A helical minibinder against a VRR-NUC domain

The starting design was a 93-residue minibinder that laid its second and third helices against a VRR-NUC domain-containing protein from the Terrabacteria group. All structures here were predicted, and changes in binding were estimated by a computational model rather than measured.

Target sequence: MPKQIDHNQPEIVAALRAAGATVQHLHEVGKGCPDLLVGFRGVNYLLEIKNPNTKGKLTPAEAGWHLMWCGSSMIVNSIDEALAAIGALA

Starting binder sequence: DEEKEFLKSFLALVRRVLEKTFRAEIRRQGAPNEDEKIAQFESKISRVFDNIEVDTIDEMLDLLDAFGDRFSQRDPNFKEMFGVLKEIVKEYQ

The binder's Ile45, Val48, Phe67 and Phe71 gathered around a target helix bearing Ala63, Gly64, Leu67 and Met68. Along one edge, binder Lys44 and Asn51 made hydrogen bonds, while Arg70 and Arg74 reached over from the third helix. Each step was built on, and compared with, the best design so far, called the current lead.

The first step, E53Y, changed a binder loop glutamate that rested against target Lys57. Predicted binding was essentially unchanged, and the starting design remained the lead. Tyrosine rested on the same lysine, suggesting that this contact did not need a negative charge.

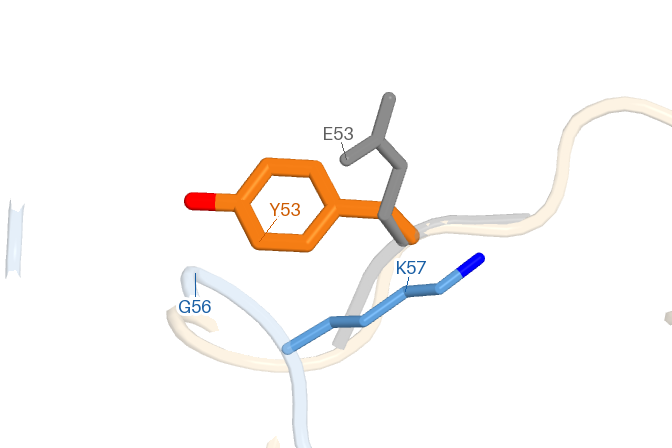
E53Y beside target Gly56 and Lys57, with the old side chain gray, the new one orange and target residues blue. Throughout, dashed lines are the polar contacts of just the one model drawn; only those that persist from model to model count as bonds in the text.

Next came F22I with N51T. Phe22, in the binder's first helix, grazed target Met68. Asn51, in the second, hydrogen-bonded to target Lys50, shared a backbone hydrogen bond with Leu58, and lay against Leu58 and Ile75. The pair weakened predicted binding and was dropped. The binder could not be placed reliably, so the contacts offered no explanation.

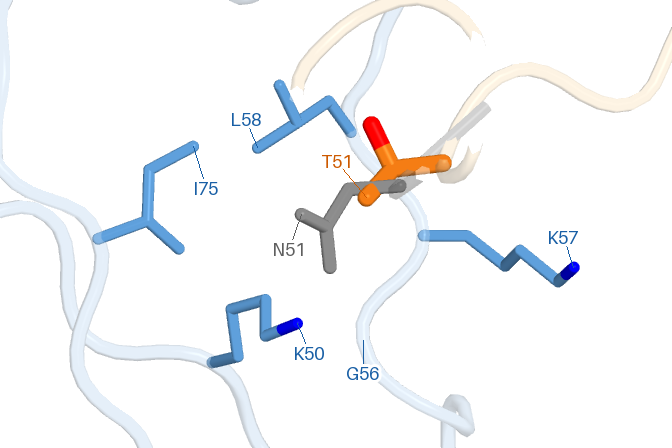
N51T near target Lys50, Leu58 and Ile75.

V48A and D62E followed. The binder's second-helix Val48 sat against target Ala63 and Leu67, while its third-helix Asp62 only brushed Pro60. Predicted binding was weaker, and the lead stood. Again the pose was uncertain, and this step alone could not separate the two substitutions.

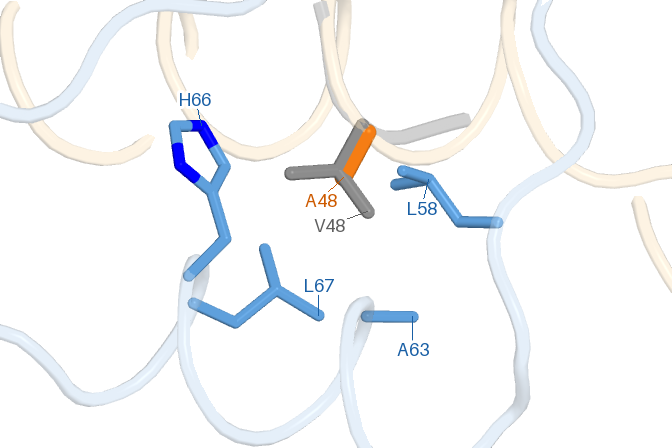
V48A among target Leu58, Ala63, His66 and Leu67.

N51E put a negative charge in place of the binder asparagine that hydrogen-bonded to target Lys50. It made no appreciable difference to predicted binding and was not kept. Glutamate formed a salt bridge with Lys50 and held on to Leu58, but lost Ile75. The charge pairing may have been offset by that loss and by the cost of drawing charged groups out of water.

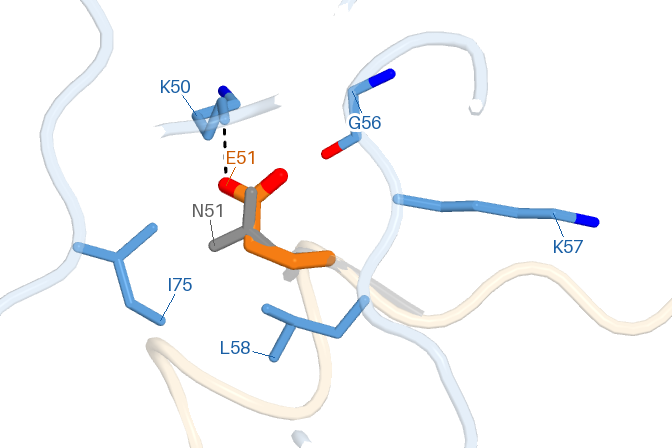
N51E with target Lys50, Leu58 and Ile75.

V48A was then tested alone, trimming the binder side chain that met target Ala63 and Leu67. Predicted binding weakened, and valine stayed. No dependable pose emerged, but this substitution was evidently harmful without D62E. Alanine was probably too small to fill the nonpolar space against the target helix.

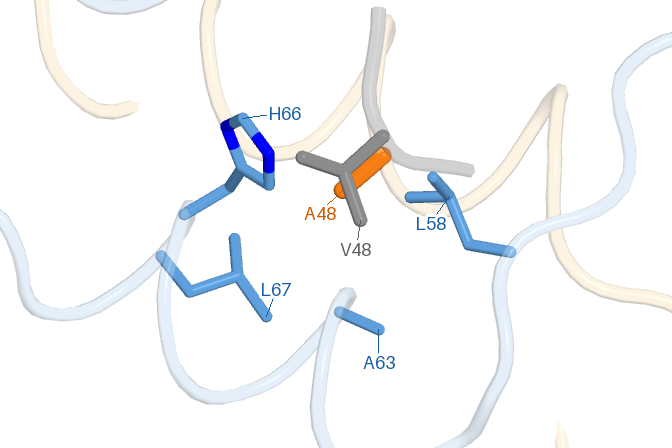
V48A facing target Ala63 and Leu67.

The next step combined D62N and F71L in the binder's third helix. Asp62 skimmed target Pro60, and Phe71 covered Leu67 and Met68. Predicted binding was stronger, and this design became the current lead. Both new residues kept their predecessors' partners. Elsewhere, binder Arg74 gained target Cys70, while Lys44 and Ile45 drew away from Leu67, and Ile52 from Ala63. The smaller leucine may have let the helices settle differently, though removing the aspartate's charge could also have helped.

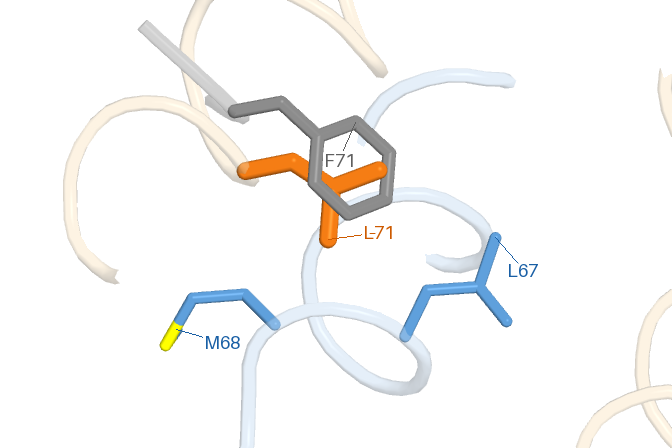
F71L against target Leu67 and Met68.

K44Q replaced a second-helix lysine of the binder that now hydrogen-bonded to the backbone of target His66, Trp69 and Gly71. Predicted binding held about level, so lysine was retained. Glutamine kept only the bond to Trp69, but binder Val48 gained contact with target His66, and Asn51 with Ile75, perhaps making up the difference.

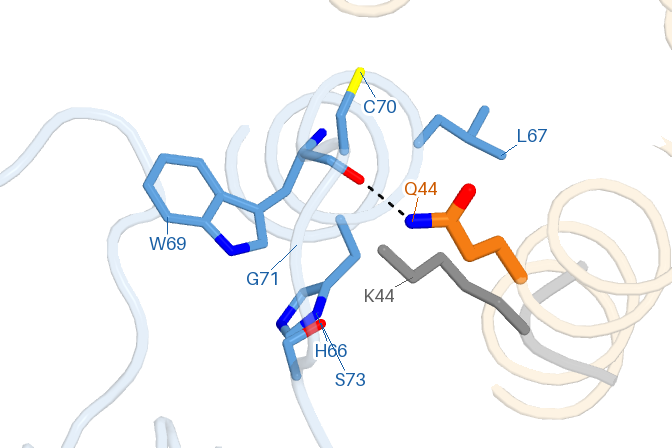
K44Q near target His66, Trp69 and Gly71.

L63F and R74Y brought two aromatic rings into the binder's third helix. Leu63 had leaned on target Pro60, while Arg74 had hydrogen-bonded to the backbone of Met68 and lain along Met68 and Cys70. Predicted binding was far weaker, and both were discarded. The rings still touched Pro60 and Met68, respectively, but the arginine's hydrogen bond and Cys70 contact were gone. Binder Lys44, Arg47 and Asn51 also lost hydrogen bonds, suggesting that one or both rings had shifted the whole binder.

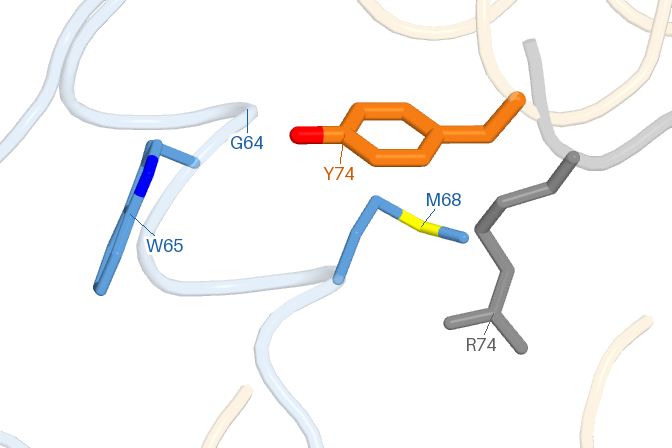
R74Y with target Gly64, Trp65 and Met68, the old binder overlaid on the new pose.

N51Y returned to the binder asparagine, which in the current lead hydrogen-bonded to target Lys50 and met Leu58 through both packing and a backbone bond. The substitution strengthened predicted binding and was carried forward. Tyrosine preserved the backbone bond, lay against Lys50, Leu58 and Ile75, and hydrogen-bonded to Asn77. Binder Lys44 gained a bond to target Ser73, and Arg47 moved its backbone partner from Ser73 to Ile75. The site probably suited a broad ring with a polar tip, able to cover nonpolar surface, including the lysine's hydrocarbon stem, and still reach a hydrogen-bonding partner.

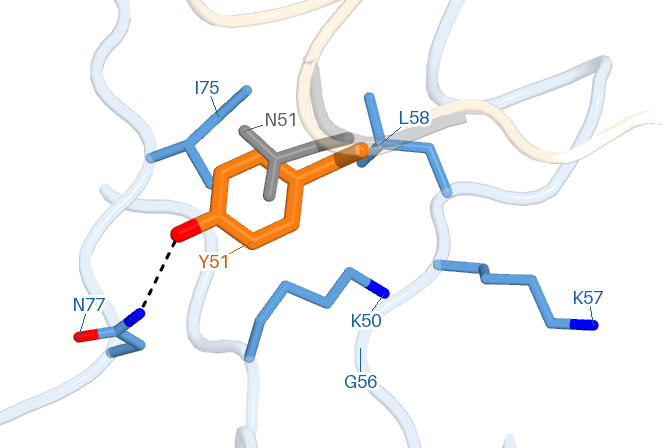
N51Y among target Lys50, Leu58, Ile75 and Asn77.

Y51S exchanged that binder ring, which spanned target Lys50, Leu58 and Ile75 and reached Asn77, for a small polar side chain. The result was weaker predicted binding, and tyrosine remained. Serine held only the Leu58 contacts, and binder Arg47 lost both Ile75 and a salt bridge with target Glu81. A hydroxyl apparently could not do the job without the ring's reach and surface.

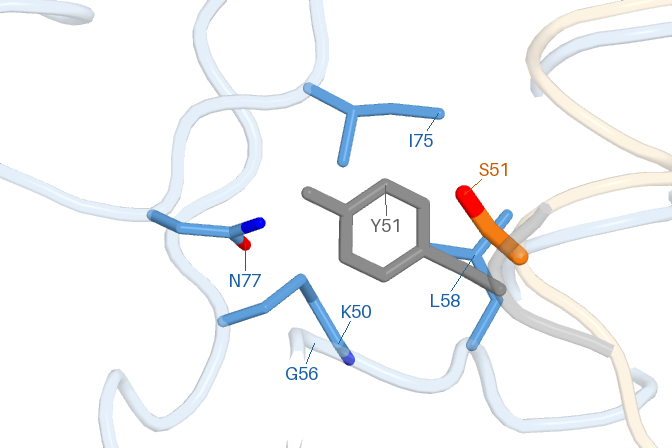
Y51S beside target Lys50, Leu58, Ile75 and Asn77.

F22Y was paired with R47S. Binder Phe22 lay just within reach of target Leu67, while second-helix Arg47 rested on Ile75, hydrogen-bonded to its backbone and paired with Glu81. Predicted binding scarcely moved, and the current lead stayed. Serine only grazed Ile75, but Tyr22 hydrogen-bonded to the backbone of Leu67. Either a gain balanced a loss, or the arginine's contacts were worth less than they appeared.

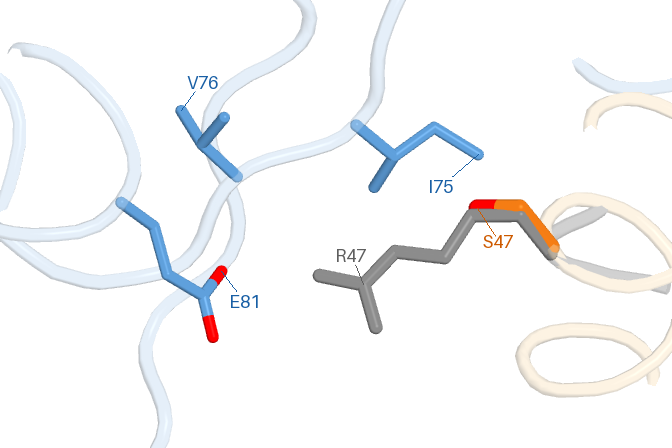
R47S near target Ile75, Val76 and Glu81.

F41A and R70A cut two large binder side chains back to alanine. Phe41, in the second helix, made glancing contact with target Leu67 and Trp69. Arg70, in the third, lay against Lys31, Gly64, Trp65 and Met68 and hydrogen-bonded to the Lys31 backbone. Predicted binding came out stronger, making this the current lead. Ala41 had no lasting contact, and Ala70 touched only Gly64, so the contacts did not explain the gain. Relief of crowding, or removal of a positive charge near Lys31, was plausible, but neither substitution was tested alone.

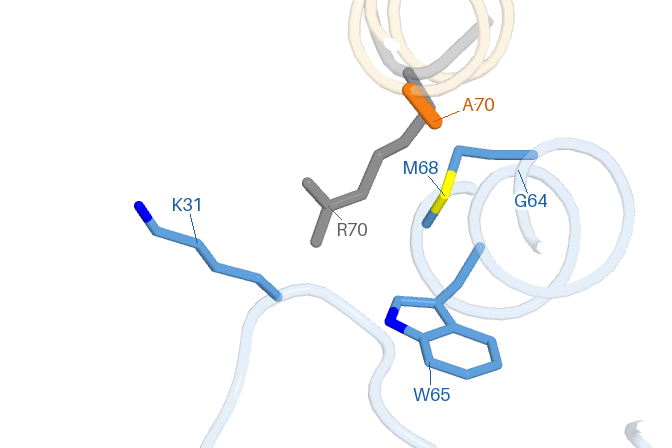
R70A with target Lys31, Gly64, Trp65 and Met68.

D1S and E5R altered the binder's amino terminus and first helix, where neither original residue consistently met the target. Predicted binding stayed much the same, and the pair was set aside. The new residues also lay clear of the interface, which probably explained why the shift in charge mattered so little.

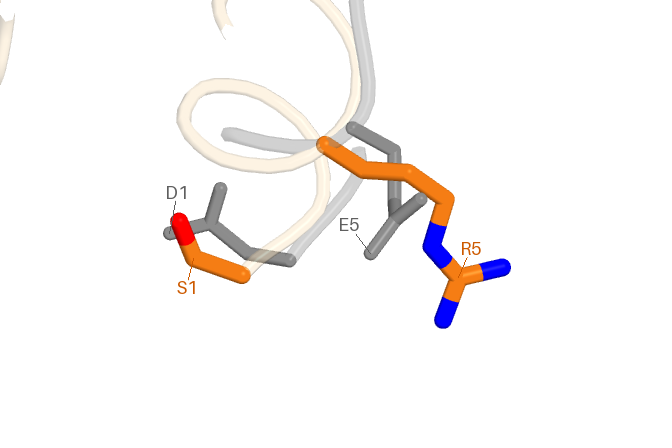
D1S and E5R, with no target residue close enough to be drawn.

L18V came with R74E. The binder's first-helix Leu18 brushed target Leu67, and Arg74 held Met68 and Cys70. This combination gave weaker predicted binding and was not adopted. Val18 kept the faint contact, but Glu74 no longer engaged the target, and binder Lys44 and Arg47 lost hydrogen bonds to target Gly71, Ser73 and Ile75. Glutamate cannot donate a hydrogen bond to a backbone carbonyl as arginine can, making it the likelier cause, although a shorter residue 18 might have loosened the binder's core.

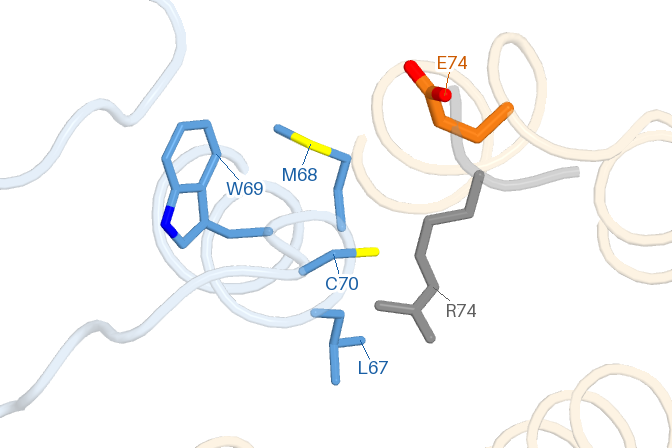
R74E near target Leu67, Met68, Trp69 and Cys70.

F67M and R74F were made together in the binder's third helix. Phe67 covered target Ala63, Gly64 and Leu67, while Arg74 lay along Met68 and Cys70 and bonded to the Met68 backbone. Predicted binding was weaker, leaving the lead in place. Methionine reached only Leu67. Phe74 kept both packing partners but could not make the hydrogen bond, and binder Lys44 traded several of its own for one to Leu67. Packing alone seemed insufficient at position 74, though the methionine could have contributed.

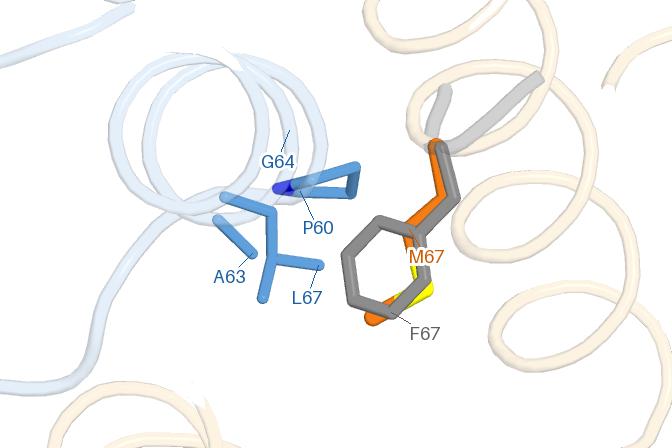
F67M facing target Ala63, Gly64 and Leu67.

F67L changed only the binder ring that covered target Ala63, Gly64 and Leu67. Predicted binding was about the same, and phenylalanine was kept. Leucine touched just Ala63, so an aromatic ring seemed dispensable here. That pointed toward R74F in the preceding step, without clearing methionine.

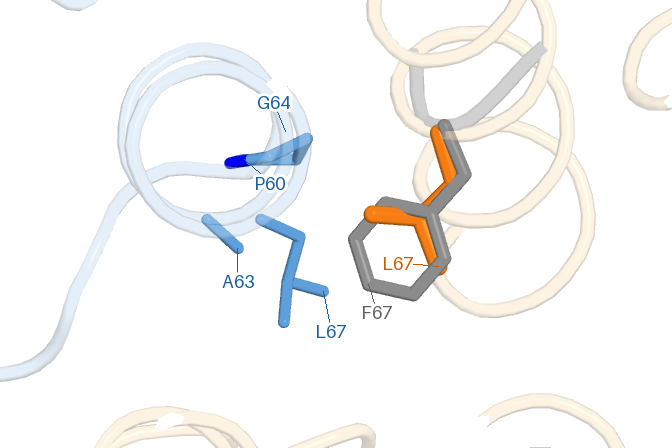
F67L beside target Ala63, Gly64 and Leu67.

D55E lengthened a binder loop aspartate that had no regular contact with the target. There was no real change in predicted binding, and the current lead stood. Glutamate preserved the charge and likewise stayed off the interface.

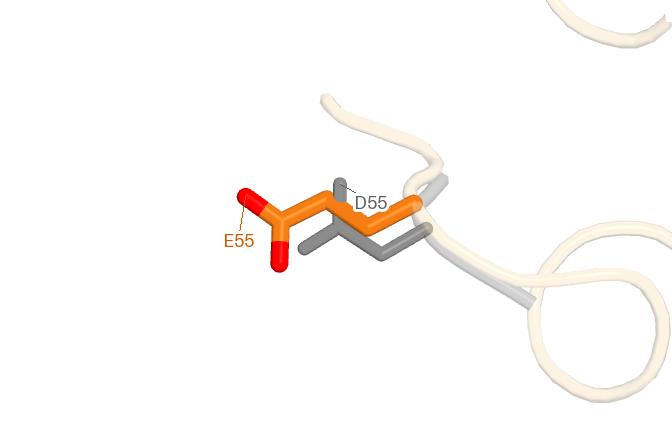
D55E, with no target residue near enough to be shown.

The best design overall carried F41A, N51Y, D62N, R70A and F71L. Its interface was modelled with confidence, and its predicted binding was far stronger than that of the starting design.

Final binder sequence: DEEKEFLKSFLALVRRVLEKTFRAEIRRQGAPNEDEKIAQAESKISRVFDYIEVDTIDEMLNLLDAFGDALSQRDPNFKEMFGVLKEIVKEYQ

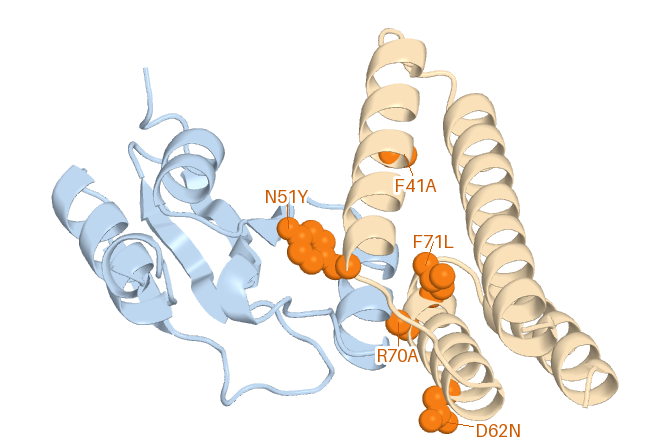
The final complex, with the target pale blue, the binder pale orange and side chains that differ from the start as orange spheres.

The predictions favored nonpolar cover for the target's Ala63 to Met68 surface, supplied by valine rather than alanine at binder position 48, phenylalanine or leucine at 67, and leucine at 71. Alanines at 41 and 70 were favored as a pair, as was Asn62 with Leu71. The clearest single gain came from tyrosine at 51, spanning target Lys50, Leu58 and Ile75 and bonding to Asn77. Binder positions 44 and 53 were more forgiving, and Arg47 could be given up when Tyr22 was present. Arginine appeared best at 74, where it bonded to the Met68 backbone, although its replacements were never tested alone. On these predictions, a binder should avoid small side chains at 48 and 51, aromatic or acidic ones at 74, and especially the pairing of Phe63 with Tyr74.